Target, a DUF3168 domain-containing protein from Bacillus: MIDFEPIVTKHLLDDPAIQSMTEGRVFAGDFPLEFKAEFPHILVAEMDNVDVEYPDNKATHSEIDIQVNIWIQACESISAIQQAVDQKMKALGCKRITVSSFNEIERNAFRRAFLYRTIVKLKEEKA

Starting binder, an 82-residue minibinder: DRDRDRDRDRDRDRDRERFYRFVWRQMRIDLYERGPRGDPLEREMFKSREPDLDNPRQRELLDRYAERNPSVAESYRKRVSQ

Predicted complex (target, then binder):
């Protein structure tokens, strides 16, 4: 089983536009925090990770769903960030499945959640 | 044919578990983004990345969340169809 969250997080942070726009606020795993007022920010979350393809009763691939969540303040445009994220995820071999939008009125923020899927080959386990 | 019915039931249970996991992980994102304003008992429960589907309260929370957030269920259905 591959832990894809750190891979995605580093891949997004390698993009100068994403890094500049978020000021490095791209996170994964257990959300650390306390980022109540600093926008924009991104959370990378694995939503599903399922072993697939069992030719010898042993999984050869994993199907992984990764959700990239982008938060902005309500008065800001998400267009540049979401386009950059989508391009980077496509370059990583991930397909966008759906996009969901959420208004977080109590925080004067918007979240757009991008669900991606990839299928990765598992390394052959030796002994 | 009982074994076939058994296999079909097992596949439906597995798909349901994946759906509930998807919903649960979305709920974890919502809760953690809100920070310390969330209910402390909920925060303790959501420390696990996996729902406890033998817990009827967690099943009820999952069902209610999916009903109140149809875009989450739609996202899962699109994921399965692709």
């Amino acid at each position: 089983m591959i832990d894809f969250e750190p891979i995605v997080t580093k891949h997004l942070l390698d993009d100068p536009a994403i890094q500049s726009m978020t000021e490095g606020r791209v996170f994964a795993g257990d959300f650390p925090l306390e980022f109540k007022a600093e926008f924009p920010h991104i959370l990378v979350a694995e939503m599903d990770n399922v072993d697939v393809e069992y030719p010898d009763n042993k999984a050869t691939h994993s199907e992984i769903d990764i959700q990239v969540n982008i938060w902005i303040q309500a008065c800001e445009s998400i267009s540049a960030i979401q386009q950059a994220v989508d391009q980077k995820m496509k370059a990583l071999g991930c397909k966008r499945i759906t996009v969901s939008s959420f208004n977080e009125i109590e925080r004067n923020a918007f979240r757009r959640a991008f669900l991606y899927r990839t299928i990765v080959k598992l390394k052959e386990e030796k002994a | 044919d009982r074994d076939r019915d058994r296999d079909r039931d097992r596949d439906r249970d597995r798909d349901r578990e994946r759906f509930y996991r998807f919903v649960w992980r979305q709920m974890r994102i919502d809760l953690y983004e809100r920070g310390p304003r969330g209910d402390p008992l909920e925060r303790e429960m959501f420390k696990s990345r996996e729902p406890d589907l033998d817990n009827p309260r967690q099943r009820e929370l999952l069902d209610r969340y999916a009903e109140r957030n149809p875009s989450v269920a739609e996202s899962y259905r699109k994921r399965v169809s692709q």

The site lies mostly on the target's strands, where nonpolar L43, A45, M47, W71, I97 and L115 sit among polar Q67, acidic E46, D48, D65 and E104, and basic R111 and R117. A target loop contributes D30, F31 and P32.

Structures and outcomes are computed, not measured, with each mutation's effect judged from how a model scores the predicted interface. Every trial mutates the best binder so far, called the parent.

## Trial 1: positions 33 and 71

Q: What comes of E to S at position 33 with S to K at position 71?

A: The pair is superior by the score and becomes the parent. In binder helix 1, S33 gives up glutamate's salt bridge to target R107 and packing against W71, but replaces a like-charge approach to target E104 with a hydrogen bond. In helix 4, K71 bonds to the backbone of target S101, where serine had no lasting contact. Either mutation could contribute.

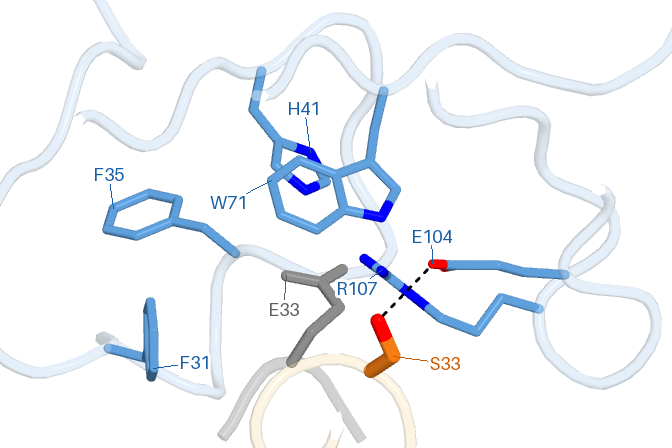
E to S at position 33, with the old side chain gray, the new one orange, and target residues including W71, E104 and R107 blue. Throughout, dashed lines are the polar contacts of just the one model drawn; the text follows the consensus of the predictions, so the two can differ.

## Trial 2: position 33

Q: What happens with S to E at position 33, keeping binder K71?

A: This is a predicted loss, so serine stays. Glutamate recovers its salt bridge to target R107 and contacts W71, but again sits near target E104. Repulsion between the acids probably outweighs the added contacts.

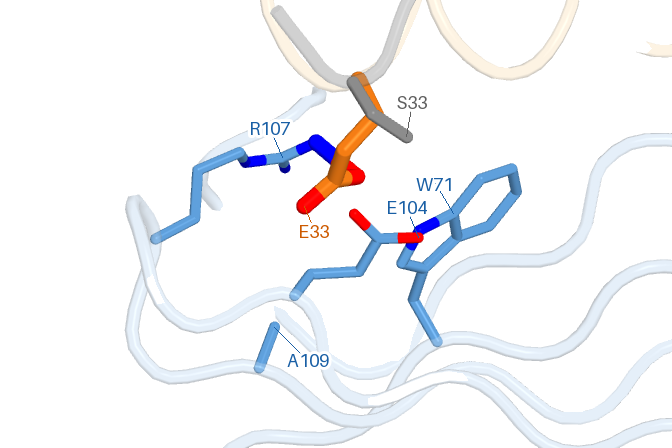
S to E at position 33, beside target W71, E104 and R107.

## Trial 3: position 34

Q: How does R to D at position 34 fare?

A: It is inferior by the score and is dropped. Neither side chain at this helix 1 position holds a contact with the target, so the contacts do not explain the loss.

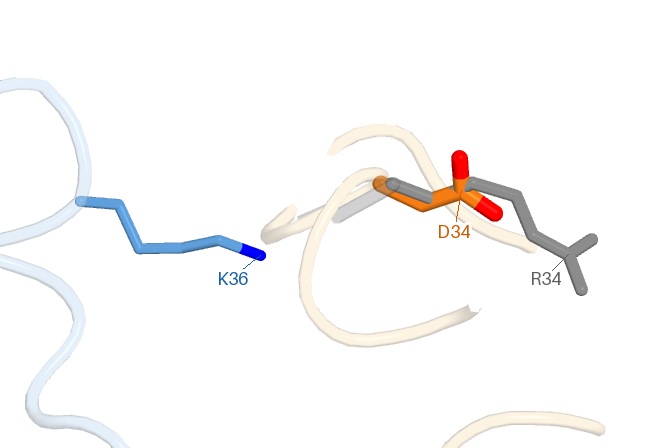
R to D at position 34, with target K36.

## Trial 4: position 82

Q: What does Q to N at position 82 do?

A: The score is about level, and the parent stays. The binder's last residue rests against target I97 with either amide, suggesting that the shorter one is enough.

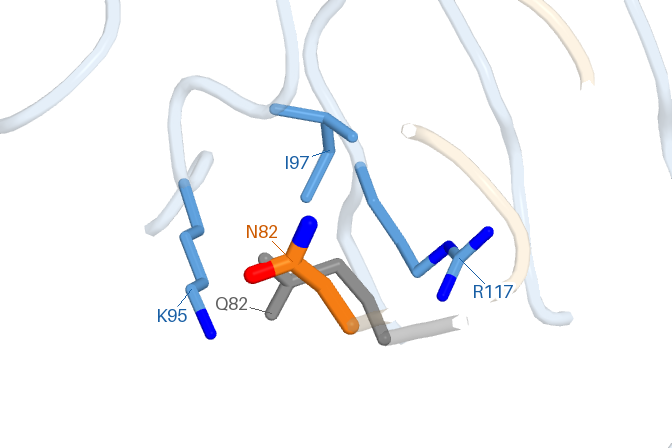
Q to N at position 82, near target K95, I97 and R117.

## Trial 5: position 32

Q: What follows from Y to L at position 32?

A: There is no clear predicted change, so tyrosine remains. From helix 1, tyrosine lies against target F31, P32, K36 and W71, whereas leucine meets D30 and F31. The ring's wider reach seems dispensable.

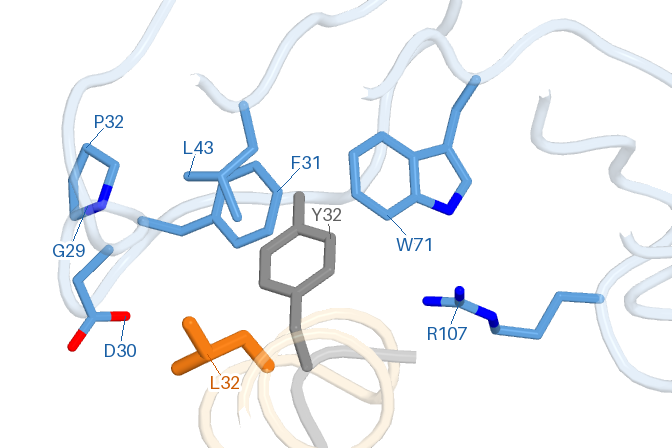
Y to L at position 32, with target D30, F31, P32 and W71.

## Trial 6: position 26

Q: How does Q to I at position 26 compare with the parent?

A: It brings a predicted loss and is set aside. Isoleucine keeps this helix 1 position against target M47 but cannot make glutamine's hydrogen bond to target Q67. That may be the cost, although binder R21 also loses its salt bridge to target D48, and binder K71 its bond to target S101.

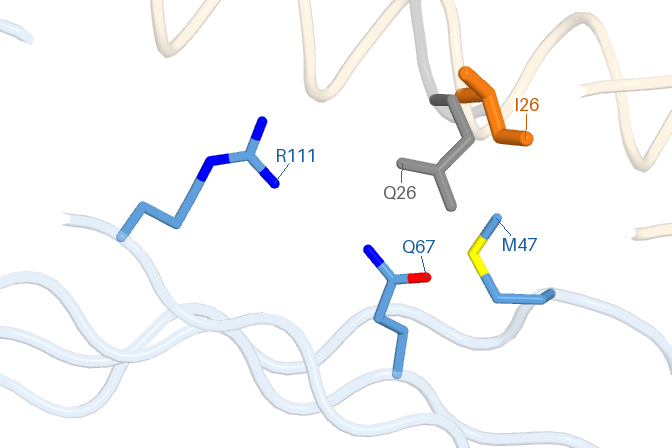
Q to I at position 26, beside target M47, Q67 and R111.

## Trial 7: positions 26 and 32

Q: What about Q to N at position 26 with Y to L at position 32?

A: The pair roughly ties with the parent, which is retained. Binder N26 loses contact with target M47 but still bonds to Q67, while binder L32 again meets target D30 and F31. Read beside trial 6, this suggests that the hydrogen bond matters more at position 26 than the packing.

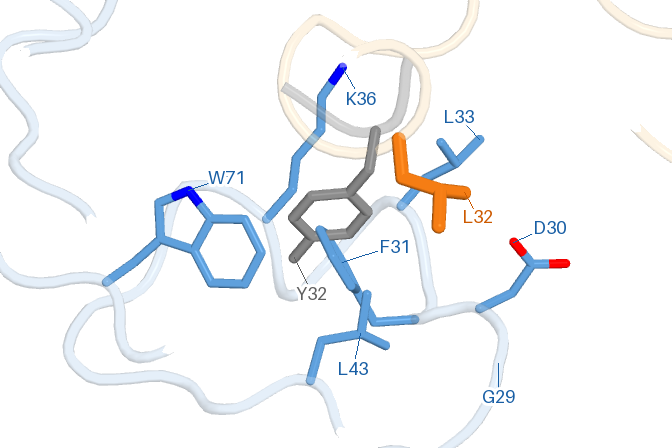
Y to L at position 32, near target D30, F31, K36 and W71.

## Trial 8: position 78

Q: What is the effect of K to S at position 78?

A: It is essentially neutral by the score and is not kept. Both side chains only graze target I97 and T98 from helix 4, so there is probably little to disturb.

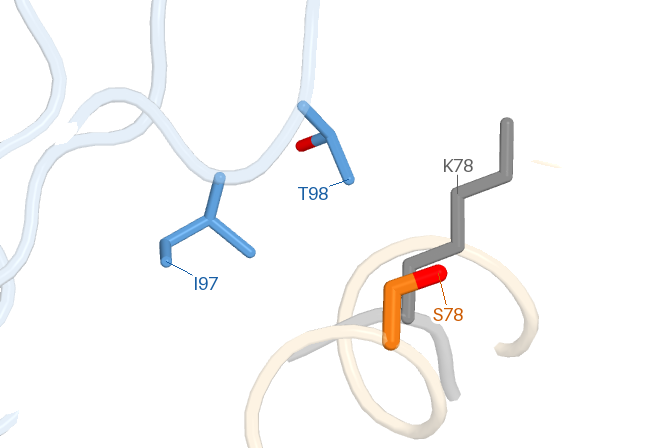
K to S at position 78, with target I97 and T98.

## Trial 9: position 79

Q: How does R to L at position 79 fare?

A: It gives a large predicted gain and becomes the parent. In helix 4, arginine forms salt bridges with target D48 and D65 but lies near the positive target R117. Leucine keeps the backbone hydrogen bond to R117 and settles against target D65, I97 and L115. Nonpolar packing and relief of repulsion at this position plausibly outweigh the lost bridges. Elsewhere, binder R18 gains a salt bridge to target E63 while itself approaching R117.

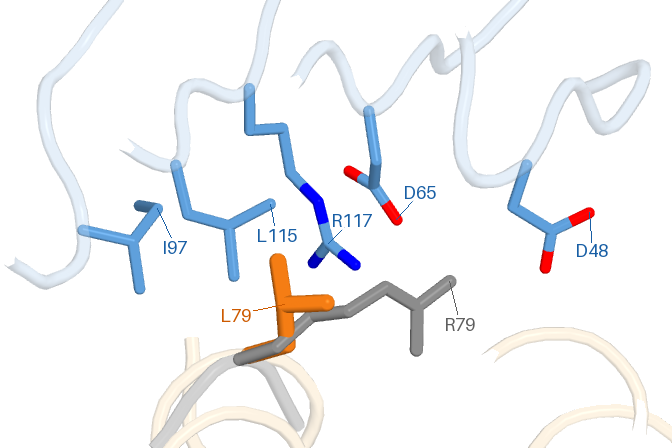
R to L at position 79, among target D48, D65, I97, L115 and R117.

## Trial 10: positions 22 and 25

Q: What comes of F to R at position 22 with R to V at position 25?

A: The result is far inferior by the score and is discarded. In helix 1, binder R22 loses phenylalanine's contact with target L115 and brings a positive charge near target R117. Binder V25 still touches target M47 but lacks arginine's salt bridge to E46 and its bond to that residue's backbone. Binder Q26 also loses its bond to target Q67. Either mutation could be responsible.

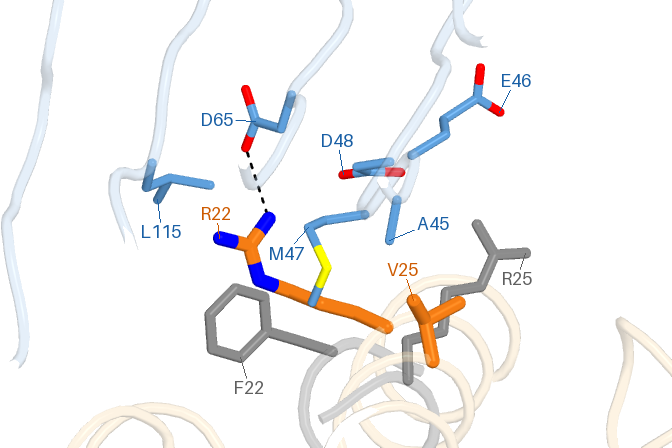
F to R at position 22 and R to V at position 25, with target E46, M47 and L115.

## Trial 11: position 32

Q: What does Y to Q at position 32 do?

A: The score scarcely moves, and the parent stands. In this parent, tyrosine contacts target P32, K36, H41, L43 and W71. Glutamine instead hydrogen-bonds to target D30 and the F31 backbone, while binder R28 gains a salt bridge to target D30. The polar contacts may offset the lost packing.

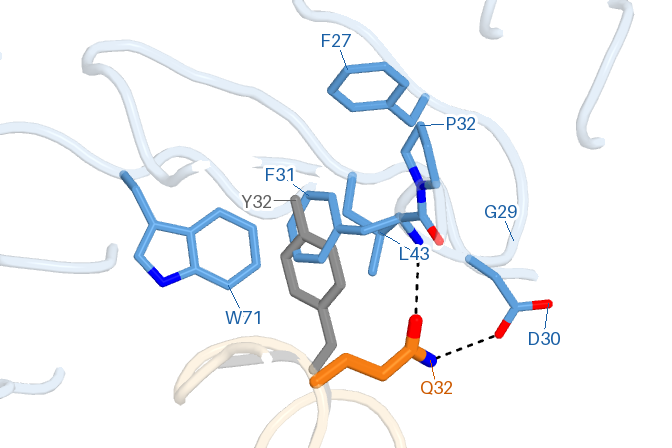
Y to Q at position 32, beside target D30, F31, P32 and W71.

## Trial 12: positions 29 and 46

Q: What happens with I to Y at position 29 and F to M at position 46?

A: A large predicted loss follows, and neither is kept. Binder I29, in helix 1, fits against target L43, A45, M47 and N69. Tyrosine leaves A45 and M47, reaches target F31, W71 and R111, and bonds to N69, while binder R18 and R25 lose salt bridges. In helix 2, methionine preserves the contact with target F31. The bulky tyrosine may unseat helix 1, but its effect is not isolated.

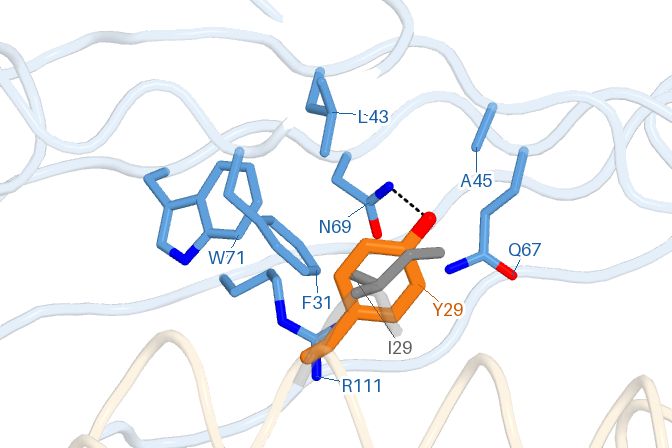
I to Y at position 29, among target F31, L43, A45, N69 and W71.

## Trial 13: positions 32 and 35

Q: How does Y to Q at position 32 fare with G to V at position 35?

A: The design is on a par with the parent by the score and is not adopted. Binder Q32 bonds to target D30 and the G29 backbone. In a binder loop, valine loses glycine's faint touch on target F35. The salt bridge from binder D30 to target R111 also disappears, without evident net cost.

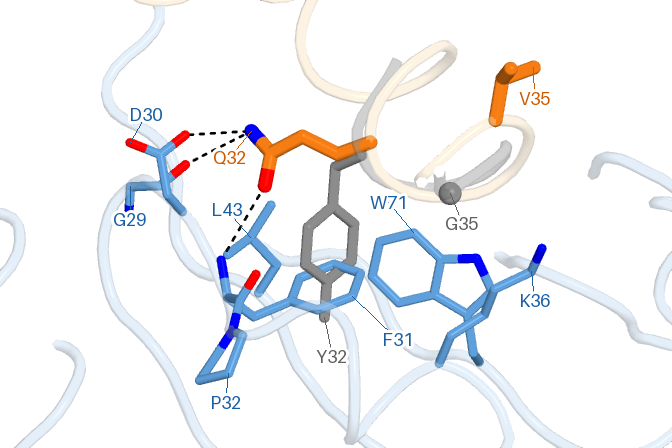
Y to Q at position 32 and G to V at position 35, near target G29, D30 and F31.

## Trial 14: positions 32 and 46

Q: What about Y to Q at position 32 with F to L at position 46?

A: Neither gain nor loss is evident in the prediction, so the parent stays. Binder Q32 again bonds to target G29 and D30, and binder R28 pairs with target D30. Binder L46 no longer holds against target F31, a contact that appears optional in this setting.

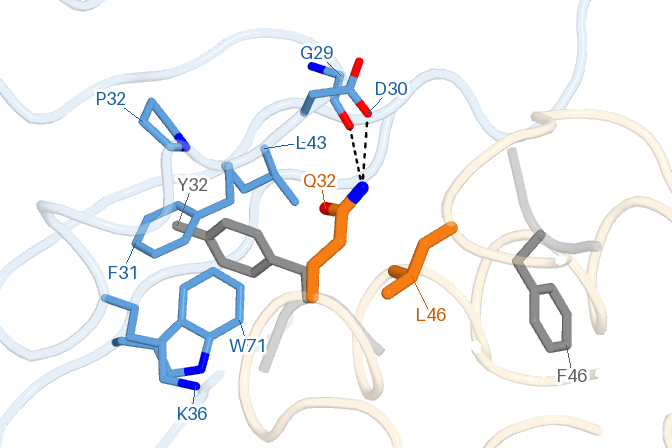
Y to Q at position 32 and F to L at position 46, with target G29, D30 and F31.

## Trial 15: position 32

Q: What follows from Y to H at position 32?

A: It scores about the same and is not carried forward. Histidine keeps contact with target L43 and W71 and adds L33, while leaving P32, K36 and H41. The position seems to accept quite different chemistry.

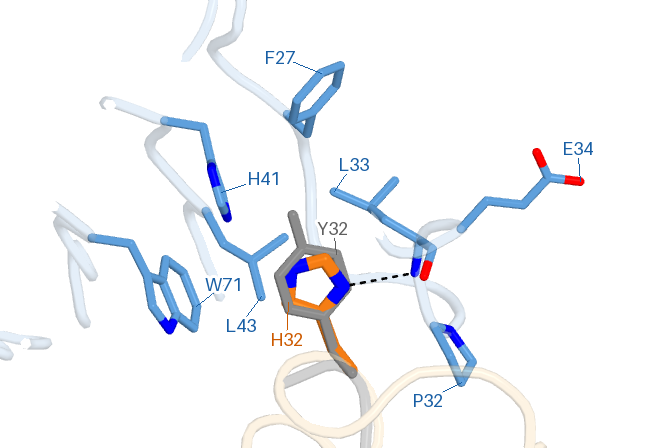
Y to H at position 32, beside target L33, H41, L43 and W71.

## Trial 16: positions 26 and 33

Q: What is the effect of Q to F at position 26 with S to Y at position 33?

A: The pair is far inferior by the score and is dropped. Binder F26 trades target M47 and the Q67 hydrogen bond for contact with target F102. Binder Y33 leaves target W71 and E104 and lies against F31, K36 and R107. Binder D30 also approaches the like-charged target E104. Large rings may fit these polar positions poorly, though their shares of the loss are unknown.

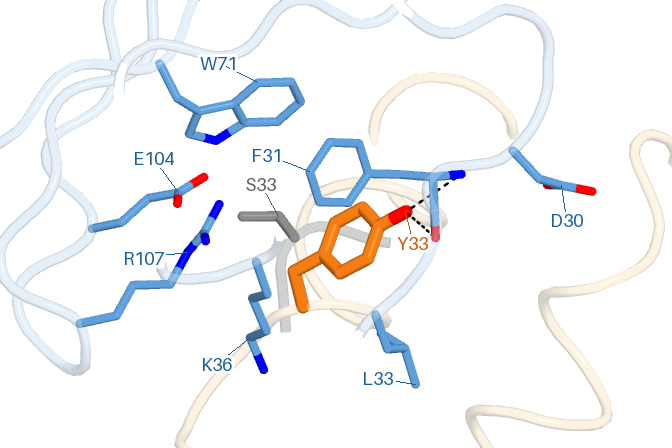
S to Y at position 33, with target F31, K36, W71, E104 and R107.

## Trial 17: position 32

Q: How does Y to L at position 32 fare now that the binder carries L79?

A: The score is again nearly unchanged, and tyrosine stays. Leucine contacts target D30 and F31 as before. Binder S33 loses its bond to target E104, hinting that serine's advantage lies more in being small and uncharged than in that bond.

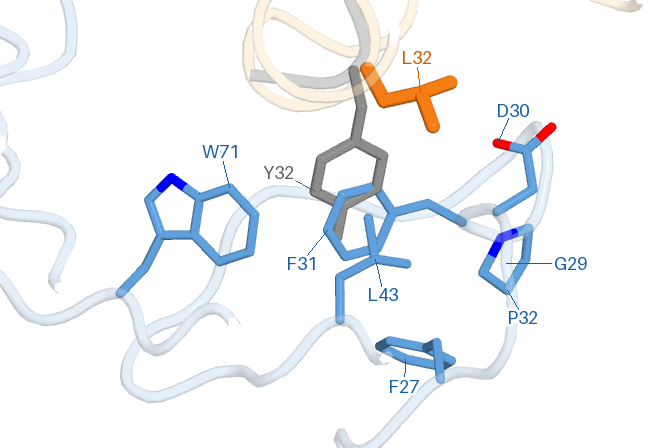
Y to L at position 32, near target D30, F31, L43 and W71.

## Trial 18: position 71

Q: What does K to I at position 71 do?

A: It causes a large predicted loss, so lysine stays. Isoleucine lies against target S100 and F102, but its side chain cannot bond to the S101 backbone. Binder L79 also loses contact with target D65. Lysine's long polar reach may help position helix 4.

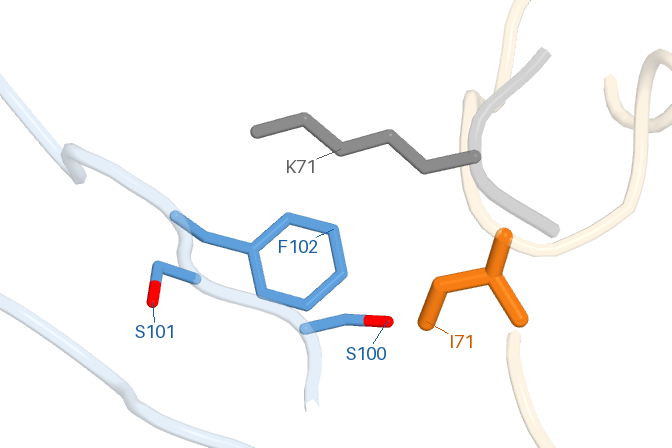
K to I at position 71, beside target S100, S101 and F102.

## The final design

The best design is the parent from trial 9: DRDRDRDRDRDRDRDRERFYRFVWRQMRIDLYSRGPRGDPLEREMFKSREPDLDNPRQRELLDRYAERNPKVAESYRKLVSQ

It carries E to S at position 33, S to K at position 71 and R to L at position 79. It is far superior to the start by the score, and its interface is predicted with confidence.

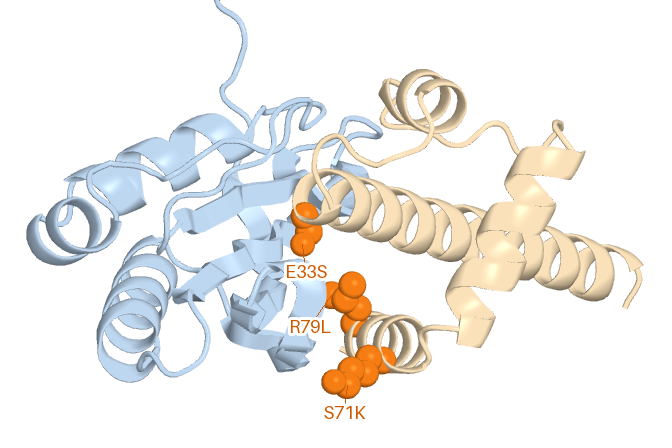
The whole final complex, with the target pale blue, the binder pale orange and side chains that differ from the start as orange spheres.

## What this target wants

The predictions favor nonpolar packing on the target's strands, bordered by well-placed polar groups. On binder helix 4, they favor leucine at position 79 against target I97 and L115, and lysine at 71 reaching the target S101 backbone. On helix 1, they favor an amide at 26 for target Q67 and a small, uncharged residue at 33 beside target E104.

Binder F22 and I29 supply packing around target M47, and binder R25 pairs with target E46, though the case for keeping them rests on paired mutations. Binder R18 and R21 form salt bridges with target D48 but are untested. Binder position 32 tolerates every substitution tried, and the mutations at 78 and 82 matter little.

The predictions argue against acids at binder positions 33 and 34, arginine at 79, and isoleucine in place of the hydrogen-bonding side chains at 26 and 71. More tentatively, they disfavor a positive charge at 22 and bulky rings at 26, 29 and 33.